User: The target is a thioredoxin-like protein from Scenedesmaceae: MLSSANQIAKTRQHAYTTTATRPCMRPLTSSRSLPRNHRNNAAHATAANIRQVNAEELEAAIAARDKPIVVDFFATWCGPCLLLAQELEKVAGELGEGIDVLKLDVDQNADLSTRLQIQGLPTMIFIGMDNNKPALRTEGLLPAETIKNIIKNEL

The starting design is a 64-residue minibinder: QNFHYKYILYPPELNIDDDDDPYYARAEVEDDGDDIEMRYYFRKGVSKKEKKEAKKMFKRIYKQ

This is the structural model for those sequences.
């Protein structure tokens, strides 16, 4: 098997797209407002700056962001993911409007999760406002204090 | 309890020509309660300065 199979996969989009399927660069225009939603008034269940998104909503939110974003890739059967969600509620409550927390279910968004090479759960991606800095990605459970320090000091 | 942390610098990069590691830099942390081991991996072309800065960041994150 040639390593060119991987090179061909990367350039294959060039040959394949002559049939007019656009790559999915959805958030190109739009003014489509961010997915809003849902709101849940259950006490402490979900902070107001945490929401679940799909792949298109995630891309749009990143493109339109005006504050740092933390993306939480999870699955409903993943026990440590439940523990991380609790830590993220602490972080979102303490940092408030200074961040958005977006949650994405990898089983419902398998194409994006494969494209991002999500290998273990939970995975977080931290996106700051400086487009010249790489996004930070972590895998595994982190305490809220560590998550806050990443947002404050490393983005 | 075993903690297995990975801290990865991941550029929002869509087209990497090399068949190399898709991550700019990453660290694997294995903490089995007795010993802590950190291993660093870098994409080809990452400069010595960038590697040093990434290692400092990984160490700050873990120690916090």

Where does it sit?

Model: The binder's first strand pairs with the target's strand from A135 to E139, and its helix lies against target L136, I150 and E154. All structures and outcomes here are computed, not measured.

User: In the binder's helix, M57 touches target L136 and E154, and R60 forms a salt bridge with E154. Briefly: M57S with R60V, and binding?

Model: They impair it, by prediction, and no reliable placement emerges. Losing both hydrophobic cover and a charge pair is the likely cause.

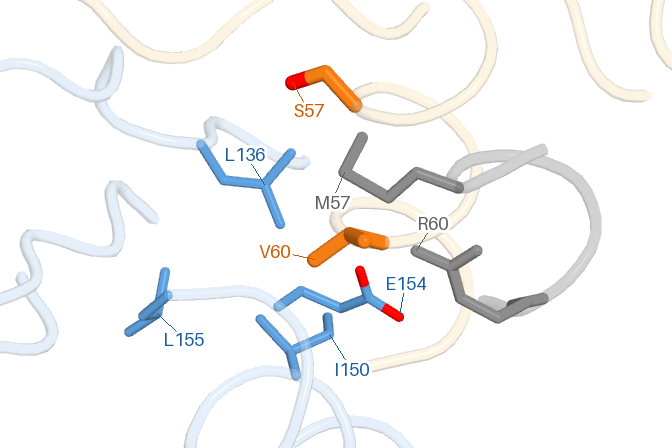
M57S and R60V overlaid on the earlier pose near target L136 and E154, with old side chains gray, new ones orange and target residues blue. Throughout, dashed lines are the polar contacts of just the one model drawn; only those that persist from model to model count as bonds in the text.

User: Binder R43, in a loop, and K52, in the helix, make no lasting contact. What do R43K and K52R do to the strength of the complex?

Model: Nothing notable is predicted. Both keep their charge and stay off the target.

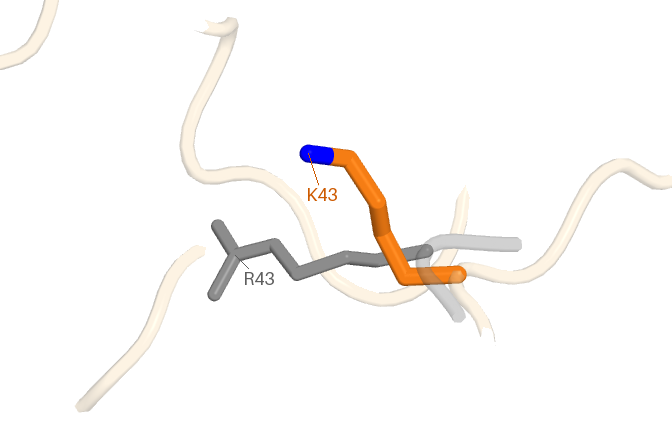
R43K, with no target residue near enough to draw.

User: On the first strand, binder Y5 touches target L142, and Y7 touches T138 and L142. Is the Y5V, Y7W variant predicted to be the better binder?

Model: No, predicted comparable. V5 only grazes the target, while W7 still covers T138, which may suffice.

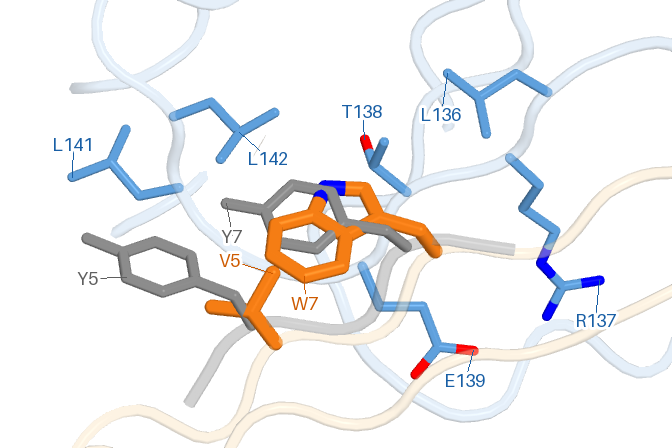
Y5V and Y7W near target T138, E139 and L142.

User: Binder K6 has a backbone hydrogen bond and a salt bridge with target E139; loop residue D19 has no partner. Would K6G with D19Y hurt binding?

Model: No, likely no real effect. The binder is modelled in another arrangement, with G6 skimming target R137 and Y19 free, so this says little about the original salt bridge.

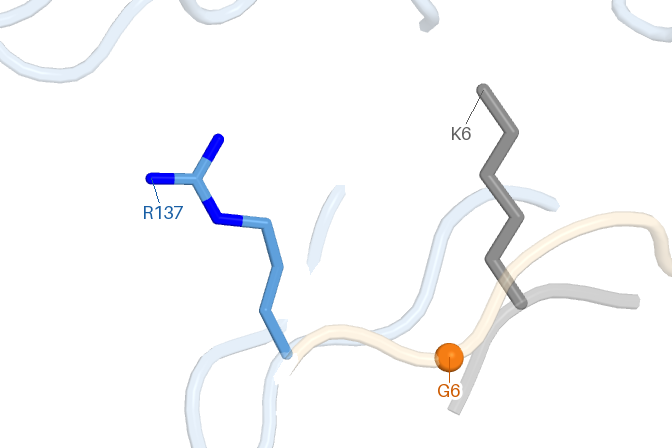
K6G near target R137, with the old binder overlaid on the new pose.

User: Binder Y7 meets target T138 and L142, and loop residue P11 brushes P134. Briefly: Y7F with P11K?

Model: No predicted effect. F7 keeps T138 and K11 still brushes P134, suggesting the tyrosine hydroxyl is dispensable.

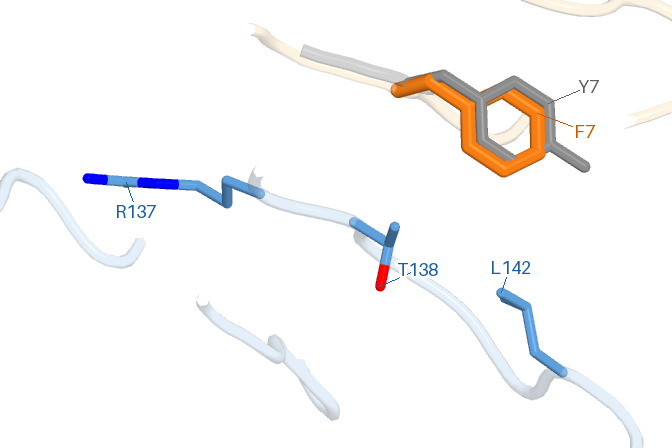
Y7F near target T138 and L142.

User: Binder I8 lies against target R137 and hydrogen-bonds to its backbone, while D19 is free. What do I8E and D19P do to the complex?

Model: They strengthen it in the prediction, making this the best design so far. E8 keeps the backbone bond and adds a salt bridge to R137, plausibly suiting arginine better than isoleucine does. P19 grazes target R115 and Q117, while binder I16 reaches L116 and D17 pairs with R115. Either mutation could contribute.

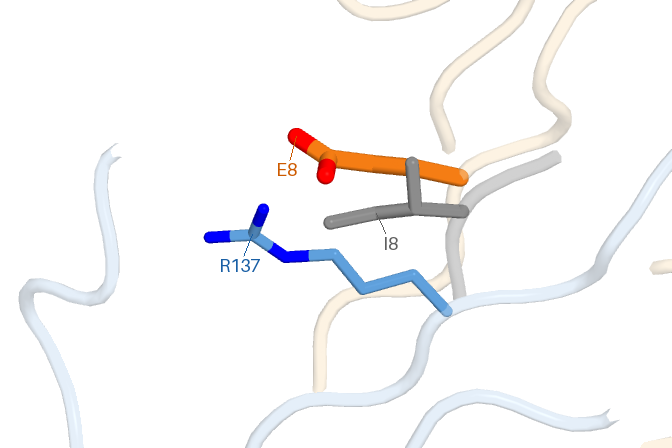
I8E beside target R137.

User: Binder Y10 lies against target A135 and R137, hydrogen-bonding to both, and P19 grazes R115 and Q117. Is Y10Q with P19H predicted to be better?

Model: No, predicted comparable. Q10 keeps the hydrogen bonds, and H19 leaves the target. Binder D17 loses its salt bridge, but L14 reaches target I62 and I125, perhaps compensating.

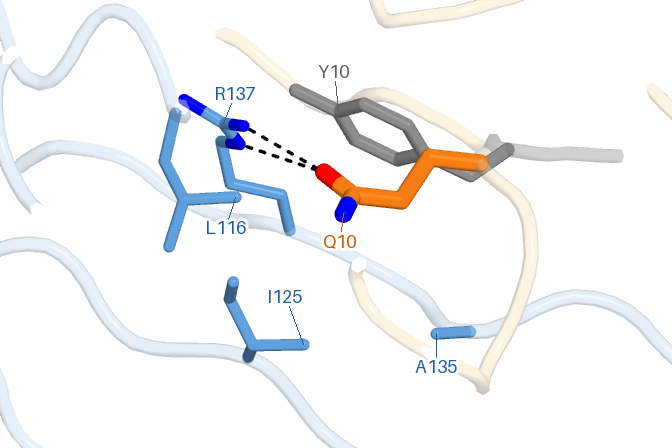
Y10Q near target A135 and R137.

User: Binder K6 pairs with target E139, and first-strand L9 rests on P134 and L136. Would K6D with L9M hurt?

Model: Yes, they are predicted to hurt badly, leaving no dependable pose. Aspartate may repel E139, and flexible methionine may fit less well than leucine.

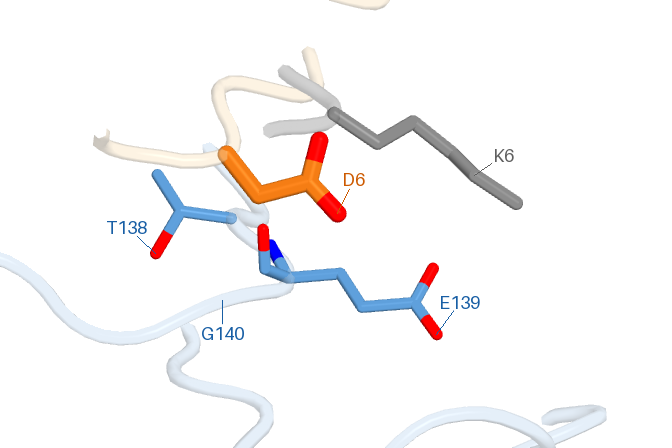
K6D overlaid on the earlier pose near target E139.

User: Binder K6 pairs with target E139, and helix residue I61 touches L136 and I150. Briefly: K6W with I61N?

Model: They impair predicted binding. W6 keeps the backbone bond and touches target T19, but cannot form the salt bridge. N61 stays by I150 and hydrogen-bonds to target N149, N153 and E154, yet leaves L136. Those polar contacts apparently fail to repay the losses.

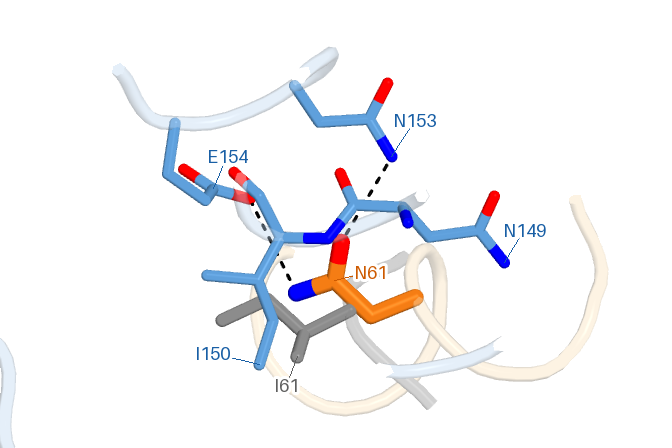
I61N among target N149, I150, N153 and E154.

User: Binder loop residue D17 has a salt bridge with target R115, and helix residue K63 has no partner. What do D17L and K63F do to the complex?

Model: They greatly strengthen it in the prediction, giving the best design so far. L17 settles against target L58, E59, I62 and L116, and binder I16 moves from L116 to I125. F63 stays free. Burying leucine in this mostly hydrophobic patch probably outweighs the salt bridge, though the mutations are not separated.

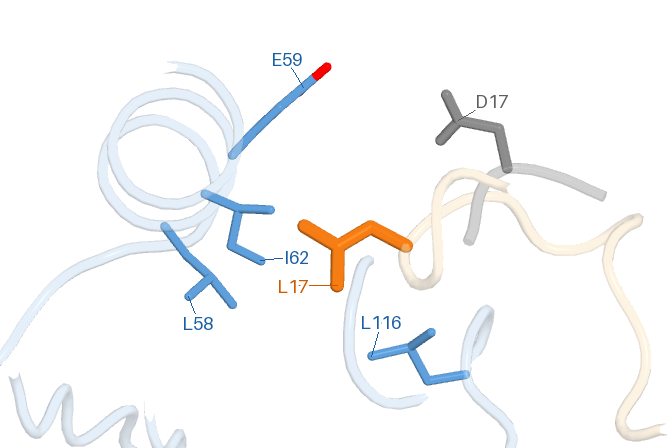
D17L against target L58, E59, I62 and L116.

User: Binder Y7 now touches target T138, and L17 occupies that patch. Is Y7F with L17D predicted to be better?

Model: No, predicted worse. F7 touches T138 and L142. D17 regains R115 but leaves the patch and sits near the like-charged target E59. Since Y7F was tolerated earlier, losing leucine is the likelier cause.

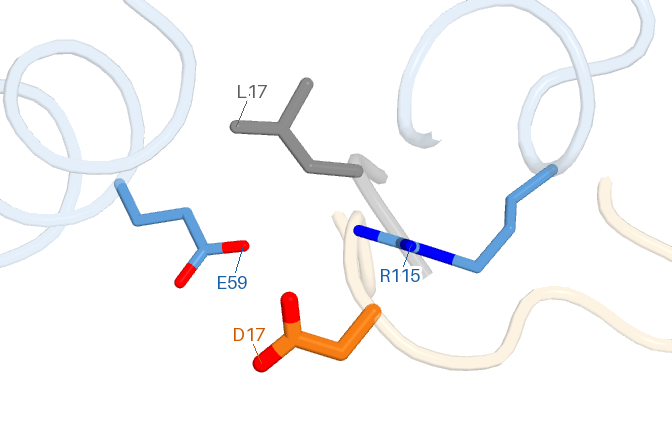
L17D near target E59 and R115.

User: Binder P12 lies along the target's N131 to K133 loop, and L17 fills the patch. Would P12Y with L17D hurt?

Model: Yes, they are predicted to hurt greatly. Y12 merely grazes target A135, and D17 grazes R115. Losing proline's loop contacts and rigidity may compound the loss of leucine.

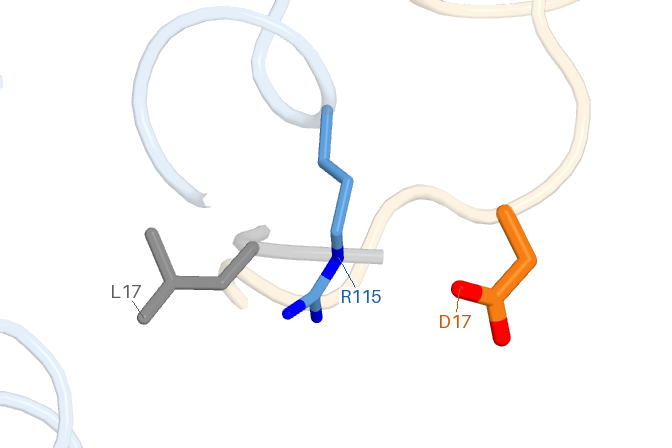
L17D near target R115.

User: Binder L9 rests on target P134 and L136, and loop residue I16 on I125 and I127. Briefly: L9V with I16V?

Model: They sharply impair predicted binding. V9 keeps only P134, and V16 just skims its neighbours. Both side chains seem too short for these hydrophobic surfaces.

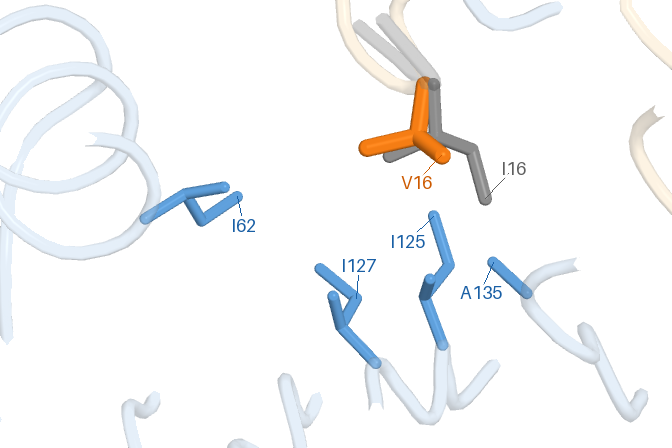
I16V near target I62, I125 and I127.

User: Binder Y7 covers target T138, and loop residue N15 brushes E59. What do Y7G and N15Y do to the complex?

Model: They weaken it greatly in the prediction. The binder docks differently, with neither new residue holding a contact. Glycine removes the ring and may loosen the strand.

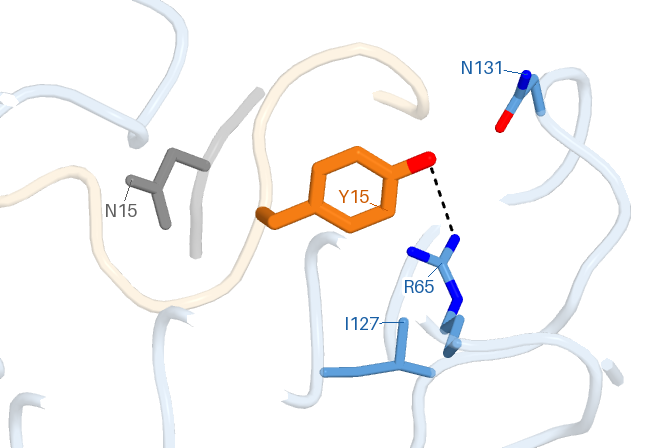
N15Y near target R65, I127 and N131, with the old binder overlaid on the new pose.

User: Binder L9 touches target P134 and L136, while I36, on the third strand, has no partner. Is L9F with I36K predicted to be better?

Model: No, predicted far worse. F9 keeps both contacts and K36 makes none, so their contacts do not explain it. Binder M57 loses target L136, hinting at crowding by the ring, but K36 could also disturb the fold.

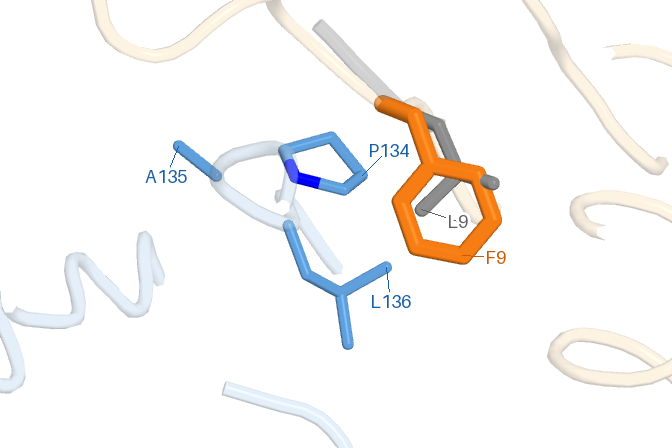
L9F beside target P134 and L136.

User: Binder L9 has those same partners, and second-strand D31 has none. Would L9E with D31M hurt?

Model: Yes, they are predicted to hurt severely, with no trustworthy placement. A charge against hydrophobic P134 and L136 is probably costly.

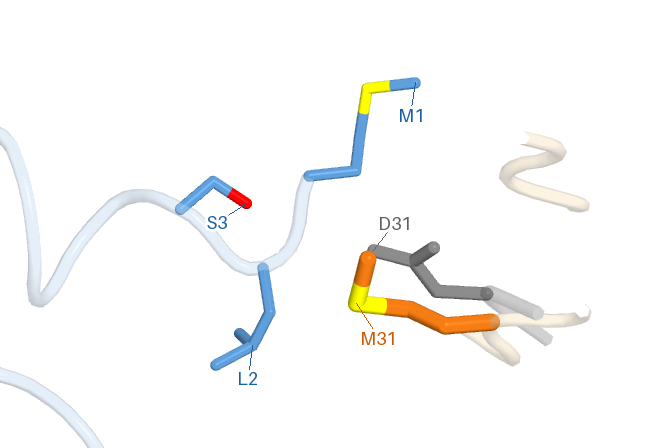
D31M overlaid on the earlier pose near target M1, L2 and S3.

User: Binder Y5 now rests on target G140, and loop residue D21 is free. Briefly: Y5F with D21S?

Model: They improve predicted binding, making this the best design so far. F5 keeps G140 and S21 stays free, so neither offers a direct explanation. The binder adjusts, with its I36 and F63 reaching target Q13 and its E37 reaching target I8, which may account for the gain.

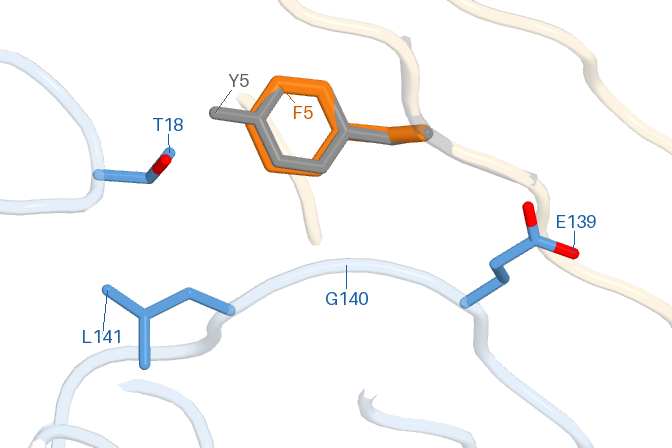
Y5F near target G140.

User: Binder Y7 covers target T138, and third-strand D35 has a salt bridge with R12. What do Y7A and D35Q do to the complex?

Model: They weaken it in the prediction. A7 only skims the target strand, Q35 loses R12, and binder K6 loses its salt bridge. F5 moves onto target T138 and L142, apparently without making up for the missing ring and charge pairs.

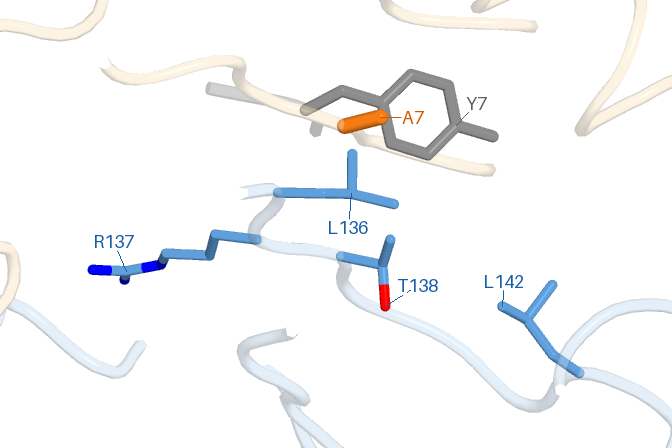
Y7A near target L136, R137 and T138.

User: Binder Y40, on the third strand, makes backbone bonds to target A5 and Q7 and lies against Q7. Helix residue K55 hydrogen-bonds to Q7. Is Y40N with K55G predicted to be better?

Model: No, predicted far worse, with no credible pose. Both side chains that meet Q7 are gone. Glycine may also destabilize the helix, and asparagine the strand.

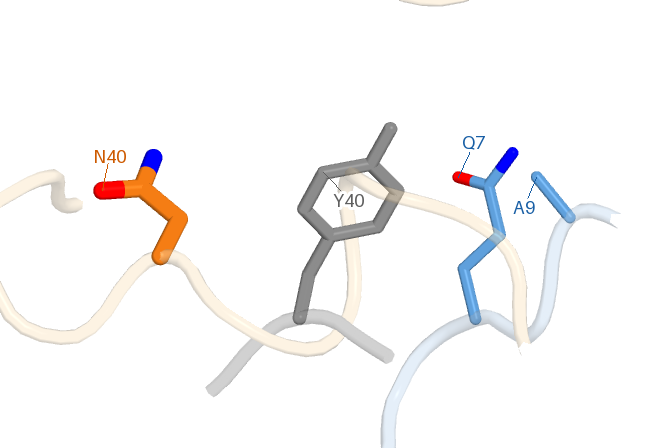
Y40N overlaid on the earlier pose near target Q7 and A9.

User: Which design is best overall, and what does this target want?

Model: It carries Y5F, I8E, D17L, D19P, D21S and K63F, and is predicted to bind far better than the start: QNFHFKYELYPPELNILDPDSPYYARAEVEDDGDDIEMRYYFRKGVSKKEKKEAKKMFKRIYFQ

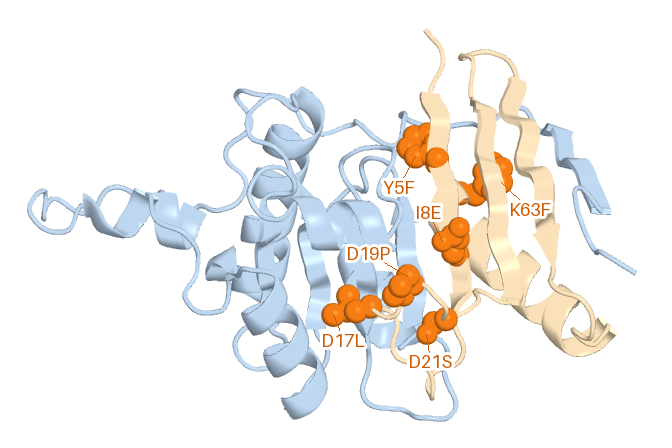
The final complex, with the target pale blue, the binder pale orange and side chains that differ from the start as orange spheres.

The predictions favor a binder strand paired with target A135 to E139. Along it they favor lysine at binder position 6 for E139, an aromatic at 7 over T138, glutamate at 8 for R137, and leucine at 9 against P134 and L136.

In the following loop, they favor binder P12 by target N131 and K133, I16 against I125 and I127, and L17 against L58, I62 and L116. In the helix, they favor hydrophobic M57 and I61 over target L136, with R60 pairing with E154. The binder's third strand also pairs with the target's N-terminal stretch, where binder D35 meets R12, and Y40 and K55 meet Q7, although these contacts appear late and are less explored.

Because mutations come in pairs, individual preferences are inferences. The predictions disfavor aspartate at binder 6 or 17, tiny residues at 7, shortening I16, and polar replacements at 57 or 61. Every variant that replaces L9 is predicted to be far worse.